# Designing a nanobody against a WYL domain-containing protein

The target is a WYL domain-containing protein from Paenibacillaceae; the sequence used may be just one domain of it.

Target sequence: MQKYIGKDVQLIYVDRKGNVSIRNVRVLVTGDQRFLAYCYEAKAVRTFNRSGVVDIELVSSKPLHGSALSSYSNSV

Starting nanobody: QVQLVESGGGLVRTGGSLRLSCAASGSINSSYLTKWYRQAPGLQREWIATIHPPDVKLYASSVEGRFTGSRENEETVYLYLNNLEPEDTAVYYCEVLNYLTMASYWGQGTQVTVSS

The site consists mostly of strands, with target residues including R26, L28, V29, R34, L36, Y38 and V45, plus G31 and D32 in a loop.

All structures and effects on binding here are computed predictions, not measurements. Numbering runs sequentially along each chain rather than following an antibody scheme. Mutations are always in the binder, and each design is built from and compared with the working design, the best so far. That is initially the starting nanobody, which has no reliable placement on the target.

## L58->Q

L58->Q, in CDR2, ranks lower. Neither the leucine nor the more polar glutamine version docks convincingly, so contacts cannot explain the difference.

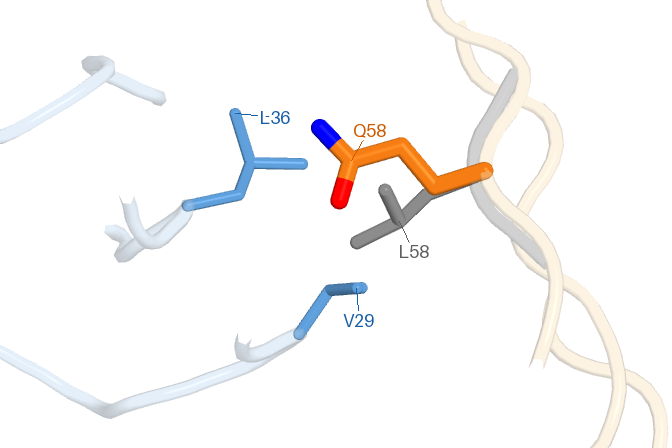
L58->Q near target V29 and L36, with the old side chain in gray, the new one in orange and target residues in blue. Here and below, any dashes link polar atoms that lie close in one sampled model; the description keeps to bonds found in a majority of the models.

## L33->F/T101->M

With L33->F/T101->M, predicted binding is reduced. Larger hydrophobic side chains enter CDR1 and CDR3, but the placement stays uncertain and neither mutation can be singled out.

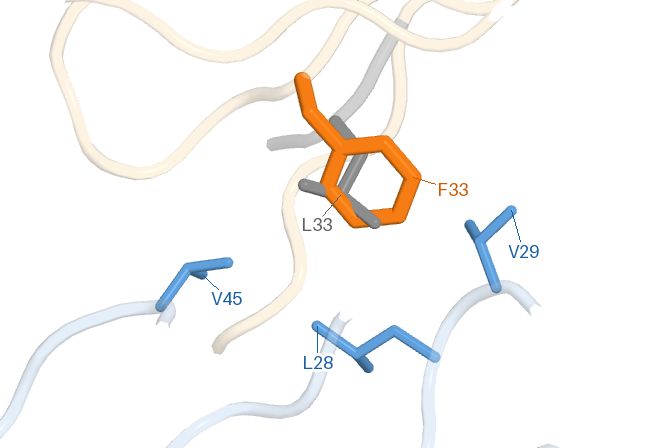
L33->F with target L28, V29 and V45.

## T50->V

T50->V is predicted to stabilize the complex and becomes the working design. A credible pose now appears, with this CDR2 valine against target V29 and L36. Valine resembles threonine in shape but replaces its hydroxyl with a methyl, which probably suits these nonpolar neighbors better.

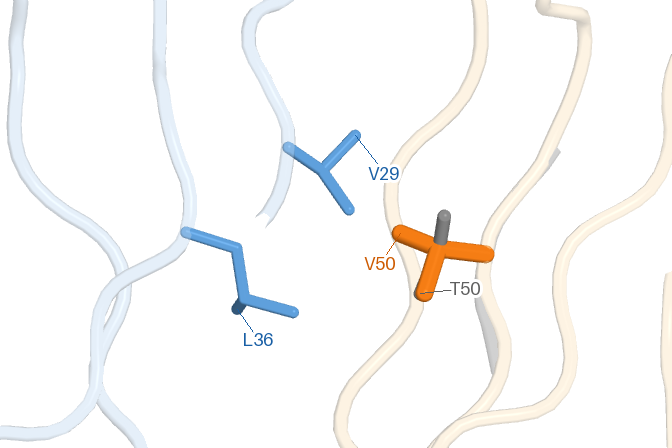
T50->V with target V29 and L36.

## L33->F/V56->I/L97->N/Y99->W

L33->F/V56->I/L97->N/Y99->W ranks far lower, and the pose becomes unreliable. Previously, L33 lay against target L28 and L36, V56 met target L36, and L97 grazed target L28. Y99 rested on target L28, Y38 and V45, its backbone hydrogen-bonded to target R26. Three side chains grow at once, so crowding is plausible, though the cause is not isolated.

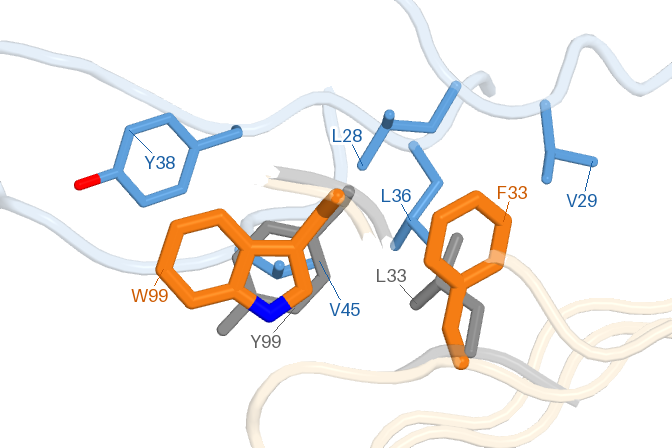
Y99->W and L33->F with target L28, V29, L36, Y38 and V45.

## Y99->R

Y99->R is predicted to destabilize the complex severely, leaving no dependable pose. The CDR3 tyrosine covered target L28, Y38 and V45 with a flat ring. A flexible, charged arginine is probably a poor substitute on that largely hydrophobic patch.

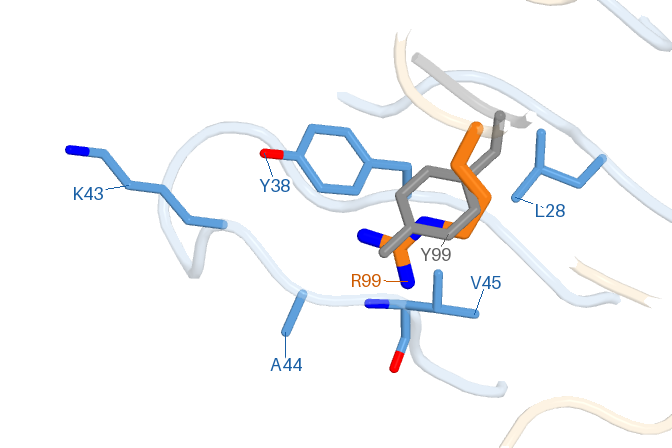
Y99->R with target L28, Y38 and V45.

## V50->F/M102->D

The modelled interface deteriorates sharply with V50->F/M102->D, and docking becomes uncertain. Phenylalanine may be too large for valine's place beside target V29 and L36. In CDR3, aspartate might seem a natural partner for target R26, but it gives up the long side chain that methionine laid against that residue. Either mutation could be responsible.

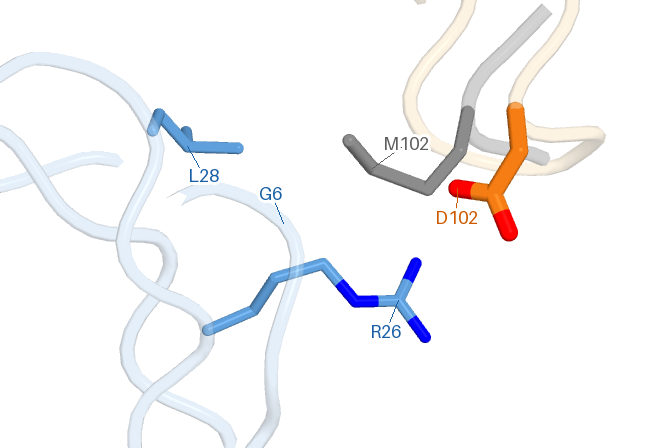
M102->D with target G6, R26 and L28.

## L58->K

Predicted binding is greatly reduced by L58->K. Leucine sat against target R34 and F35, whereas the lysine design finds no settled placement. Trading a hydrophobic contact for a positive charge near an arginine is a likely reason.

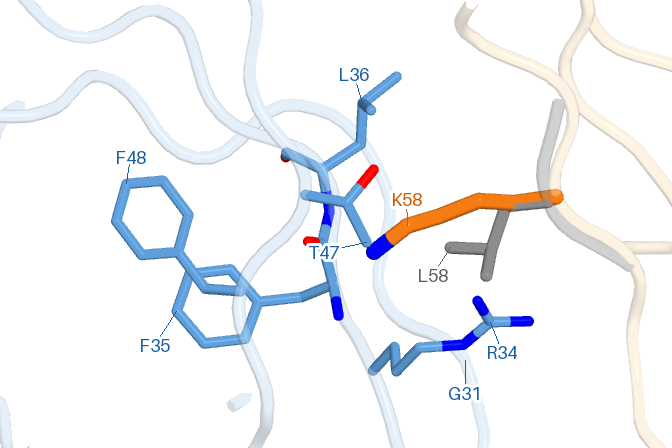
L58->K with target R34, F35 and L36.

## Y99->F/L100->A

Y99->F/L100->A ranks lower, and the pose shifts. Both CDR3 positions keep their backbone hydrogen bonds to target R26, but both leave target Y38. F99 retains target L28 and V45 and reaches target L69 and Y72, while A100 meets target L69. Binder M102 moves from target R26 to G6. Shortening the leucine may remove support on target Y38, although this pair alone cannot establish that.

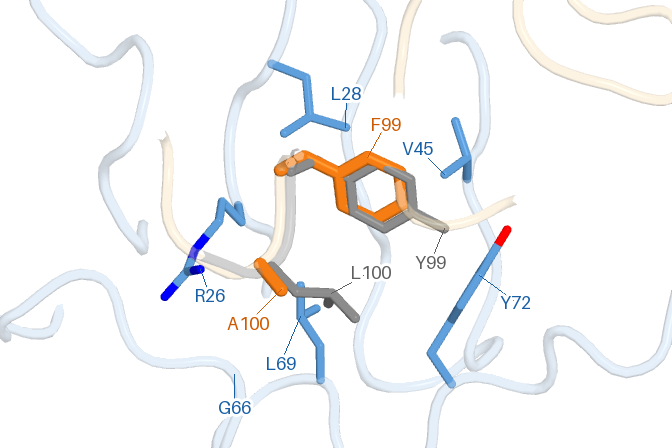
Y99->F and L100->A with target R26, L28, V45, L69 and Y72.

## L33->I/Y99->F

The modelled interface improves with L33->I/Y99->F, and both mutations carry forward. I33 touches target L28 and L36 as leucine did, and F99 keeps all of tyrosine's contacts, so the hydroxyl appears dispensable. A subtly better hydrophobic fit is possible, but the unchanged partners do not explain the gain. F99 is tolerated here, which points toward L100->A as the liability in the preceding design.

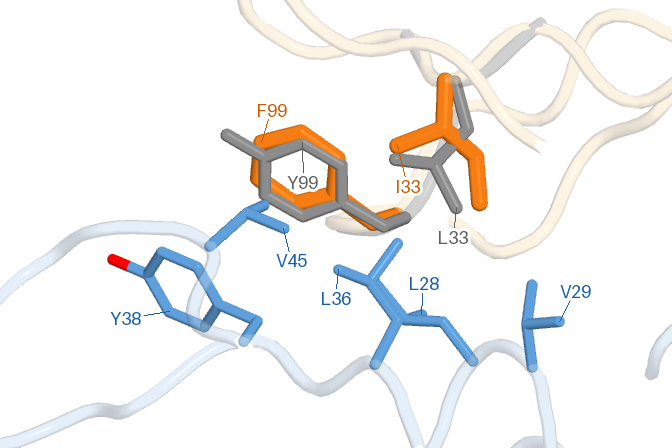
Y99->F and L33->I with target L28, L36, Y38 and V45.

## I33->L/F99->W

I33->L/F99->W ranks far lower and no longer docks reliably. Both original side chains met target L28, with F99 also covering target Y38 and V45. Leucine at 33 has already supported a pose, so the bulkier tryptophan is the likelier problem.

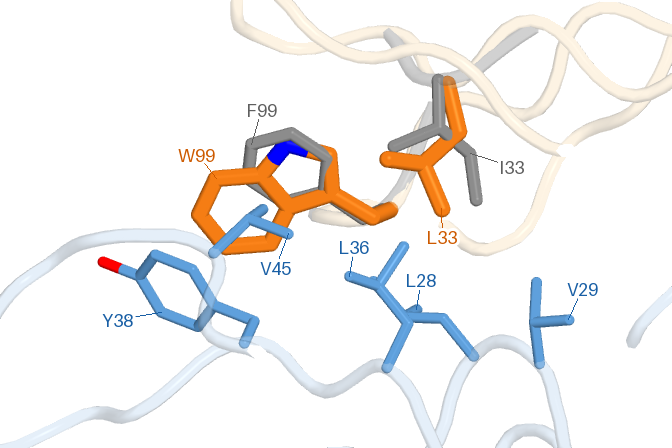
F99->W and I33->L with target L28, L36, Y38 and V45.

## L58->S/T101->V

For L58->S/T101->V, predicted binding is much reduced and the placement is uncertain. Serine is probably too small and polar to replace leucine against target R34 and F35. T101 only brushed target R26, making position 58 the stronger suspect, though it is not isolated.

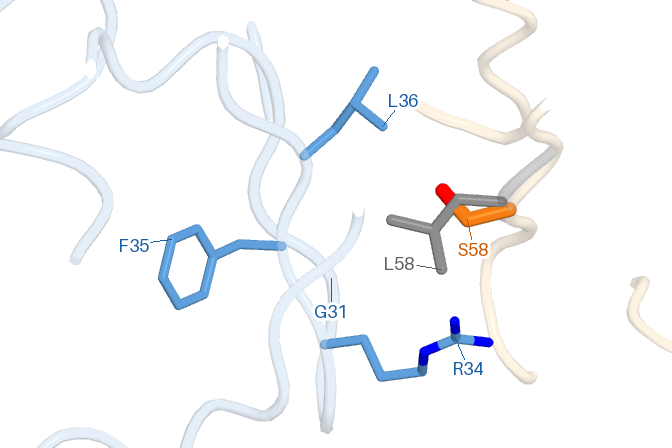
L58->S with target R34, F35 and L36.

## V56->Y

V56->Y is predicted to destabilize the complex strongly. The compact CDR2 valine rested on target L36, and with tyrosine no trustworthy pose remains. This position probably lacks room for a large ring.

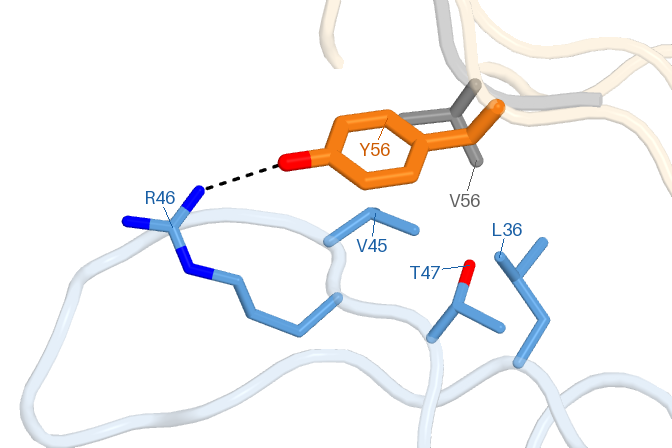
V56->Y with target L36, V45, R46 and T47.

## N98->H

Predicted binding is improved by N98->H, which joins the working design. Neither residue at this CDR3 position contacts the target consistently. Elsewhere, binder K57 gains contact with target L36 as I33 and V56 lose it. The effect may be indirect, through loop shape, but the contacts leave it unexplained.

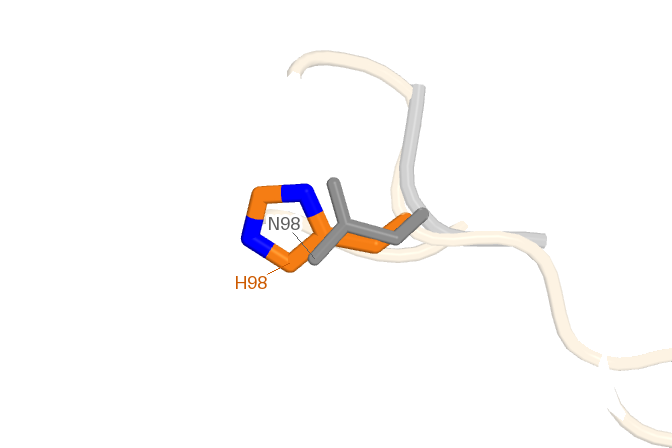
N98->H, with no target residue close enough to draw.

## I28->V/S31->N/H52->Y/P53->S

I28->V/S31->N/H52->Y/P53->S ranks higher, and the whole set is kept. Binder positions 28 and 31 in CDR1 and 53 in CDR2 make no lasting target contact before or after. Y52 lies against target V45, as histidine did, and its larger ring may cover the valine better. Binder V56 regains target L36 from K57 and also reaches target V45. No single mutation can take the credit.

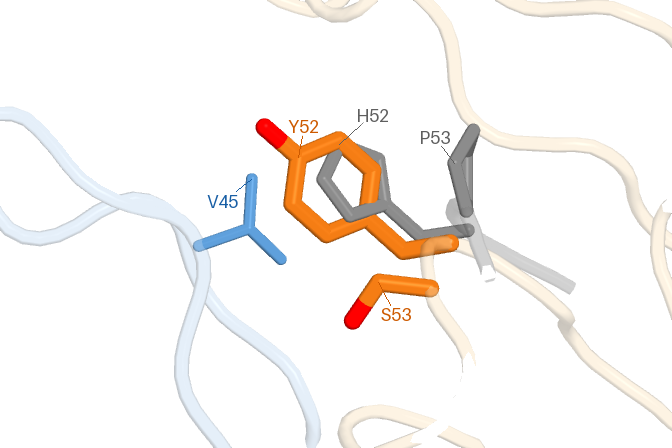
H52->Y and P53->S with target V45.

## I33->L/V50->T/Y52->A/F99->Y

With I33->L/V50->T/Y52->A/F99->Y, the modelled interface deteriorates. Each mutated position keeps its partners, and binder L58 even adds target L36. However, hydroxyls return at 50 and 99, and only a methyl remains at 52 to meet target V45. Together, these changes probably give poorer hydrophobic coverage of the same residues.

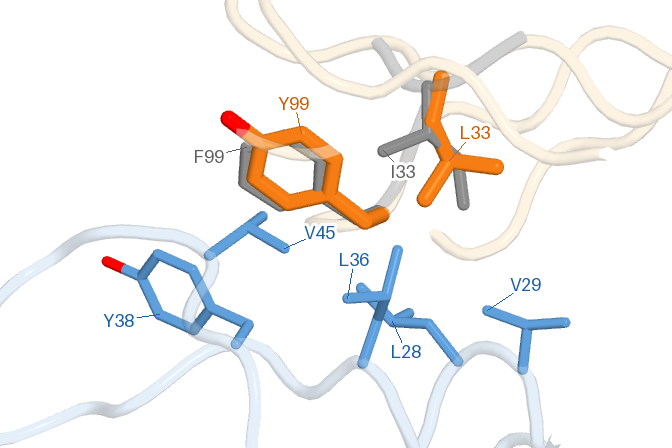
F99->Y and I33->L with target L28, L36, Y38 and V45.

## L58->E/L100->W

L58->E/L100->W reduces predicted binding drastically, with no convincing pose. Glutamate could in principle pair with target R34, but it sacrifices leucine's nonpolar contact with that residue and target F35. Tryptophan may also crowd target Y38, where L100 sat. The two effects cannot be separated.

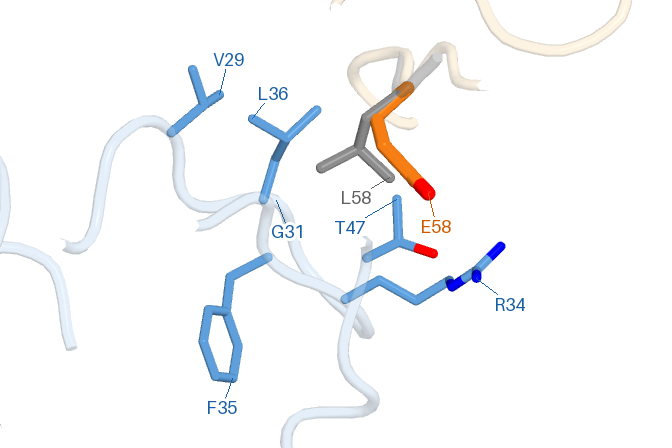
L58->E with target R34, F35 and L36.

## V50->T

V50->T ranks lower. Threonine still touches target V29 and L36, but binder K35 loses target V29 and binder V56 loses target V45, while binder L58 gains target T30 and L36. This lone reversal of the earlier gain supports the inference that position 50 prefers a nonpolar side chain.

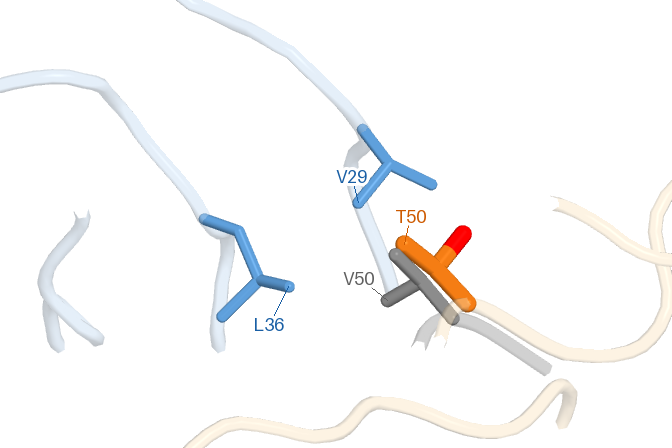
V50->T with target V29 and L36.

## L58->M/F99->E/L100->Q/M102->V

L58->M/F99->E/L100->Q/M102->V is predicted to destabilize the complex greatly, and the binder's placement becomes doubtful. Charged and polar side chains replace the CDR3 pair that covered target L28, Y38 and V45, a likely cause. The milder swaps, at 58 beside target R34 and F35 and at 102 beside target R26, cannot be judged separately.

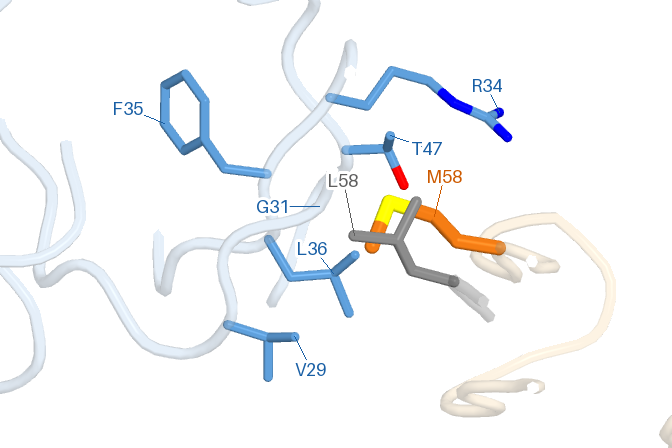
L58->M with target R34, F35 and L36.

## V50->A/Y52->W

V50->A/Y52->W improves the modelled interface and becomes the working design. Alanine keeps target V29 but releases target L36, which binder L58 picks up; binder K35 also stops resting against target V29. Tryptophan extends tyrosine's contact with target V45 to include A44. The broader ring may outweigh the smaller side chain at 50, but neither mutation is tested alone.

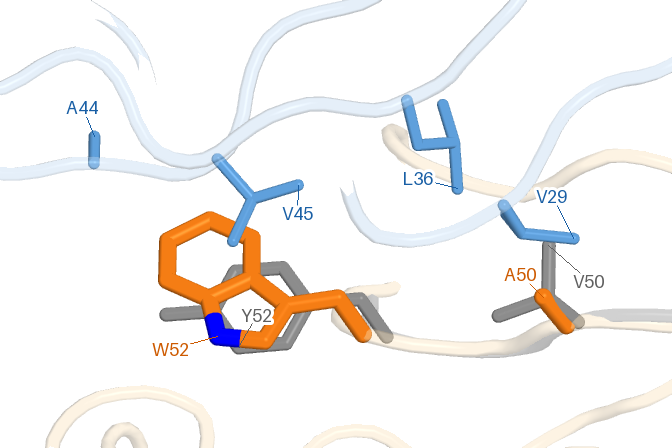
V50->A and Y52->W with target V29, L36, A44 and V45.

## What the target wants from a binder

That last design is the best overall, ranking far above the start with a confidently predicted interface. It carries I28->V/S31->N/L33->I/T50->A/H52->W/P53->S/N98->H/Y99->F.

Final nanobody: QVQLVESGGGLVRTGGSLRLSCAASGSVNSNYITKWYRQAPGLQREWIAAIWSPDVKLYASSVEGRFTGSRENEETVYLYLNNLEPEDTAVYYCEVLHFLTMASYWGQGTQVTVSS

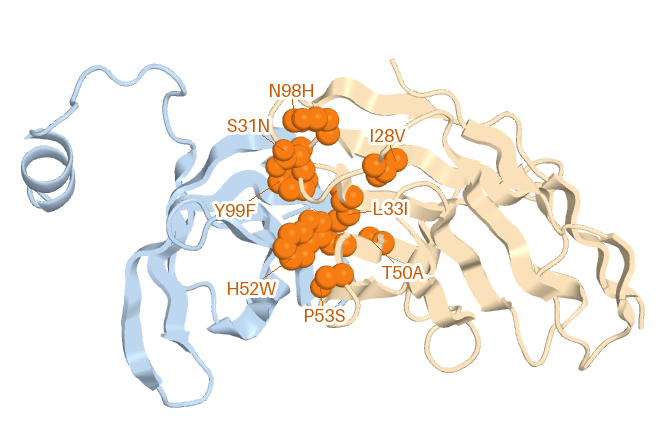
The final complex, with the target in pale blue, the binder in pale orange and side chains that differ from the start as orange spheres.

The predictions favor closely fitted hydrophobic side chains across the target's strands. In CDR3, they favor phenylalanine at 99 over target L28, Y38 and V45, leucine at 100 against target Y38, and methionine at 102 along target R26. The backbone at 99 and 100 hydrogen-bonds to that same arginine. In CDR1, I33 adds an aliphatic contact with target L28.

In CDR2, they favor a small nonpolar residue at 50 against target V29 and a large aromatic at 52 over target A44 and V45. Compact V56 meets target L36 and V45, and L58 lies against target R34, F35 and L36.

Several unmutated residues complete the modelled interface, though their importance is untested. Binder K35 hydrogen-bonds to the backbone of target L28. In the framework, W47 rests on target V29 and G31, S61 hydrogen-bonds to target D32, and E64 forms a salt bridge with target R34.

The clearest things to avoid, according to the predictions, are threonine at 50, tyrosine at 56, lysine or glutamine at 58, and arginine at 99. Combined mutations also caution against tryptophan or glutamate at 99, phenylalanine at 50, replacing L100, and trading hydrophobic contacts for acidic side chains simply because a target arginine is nearby.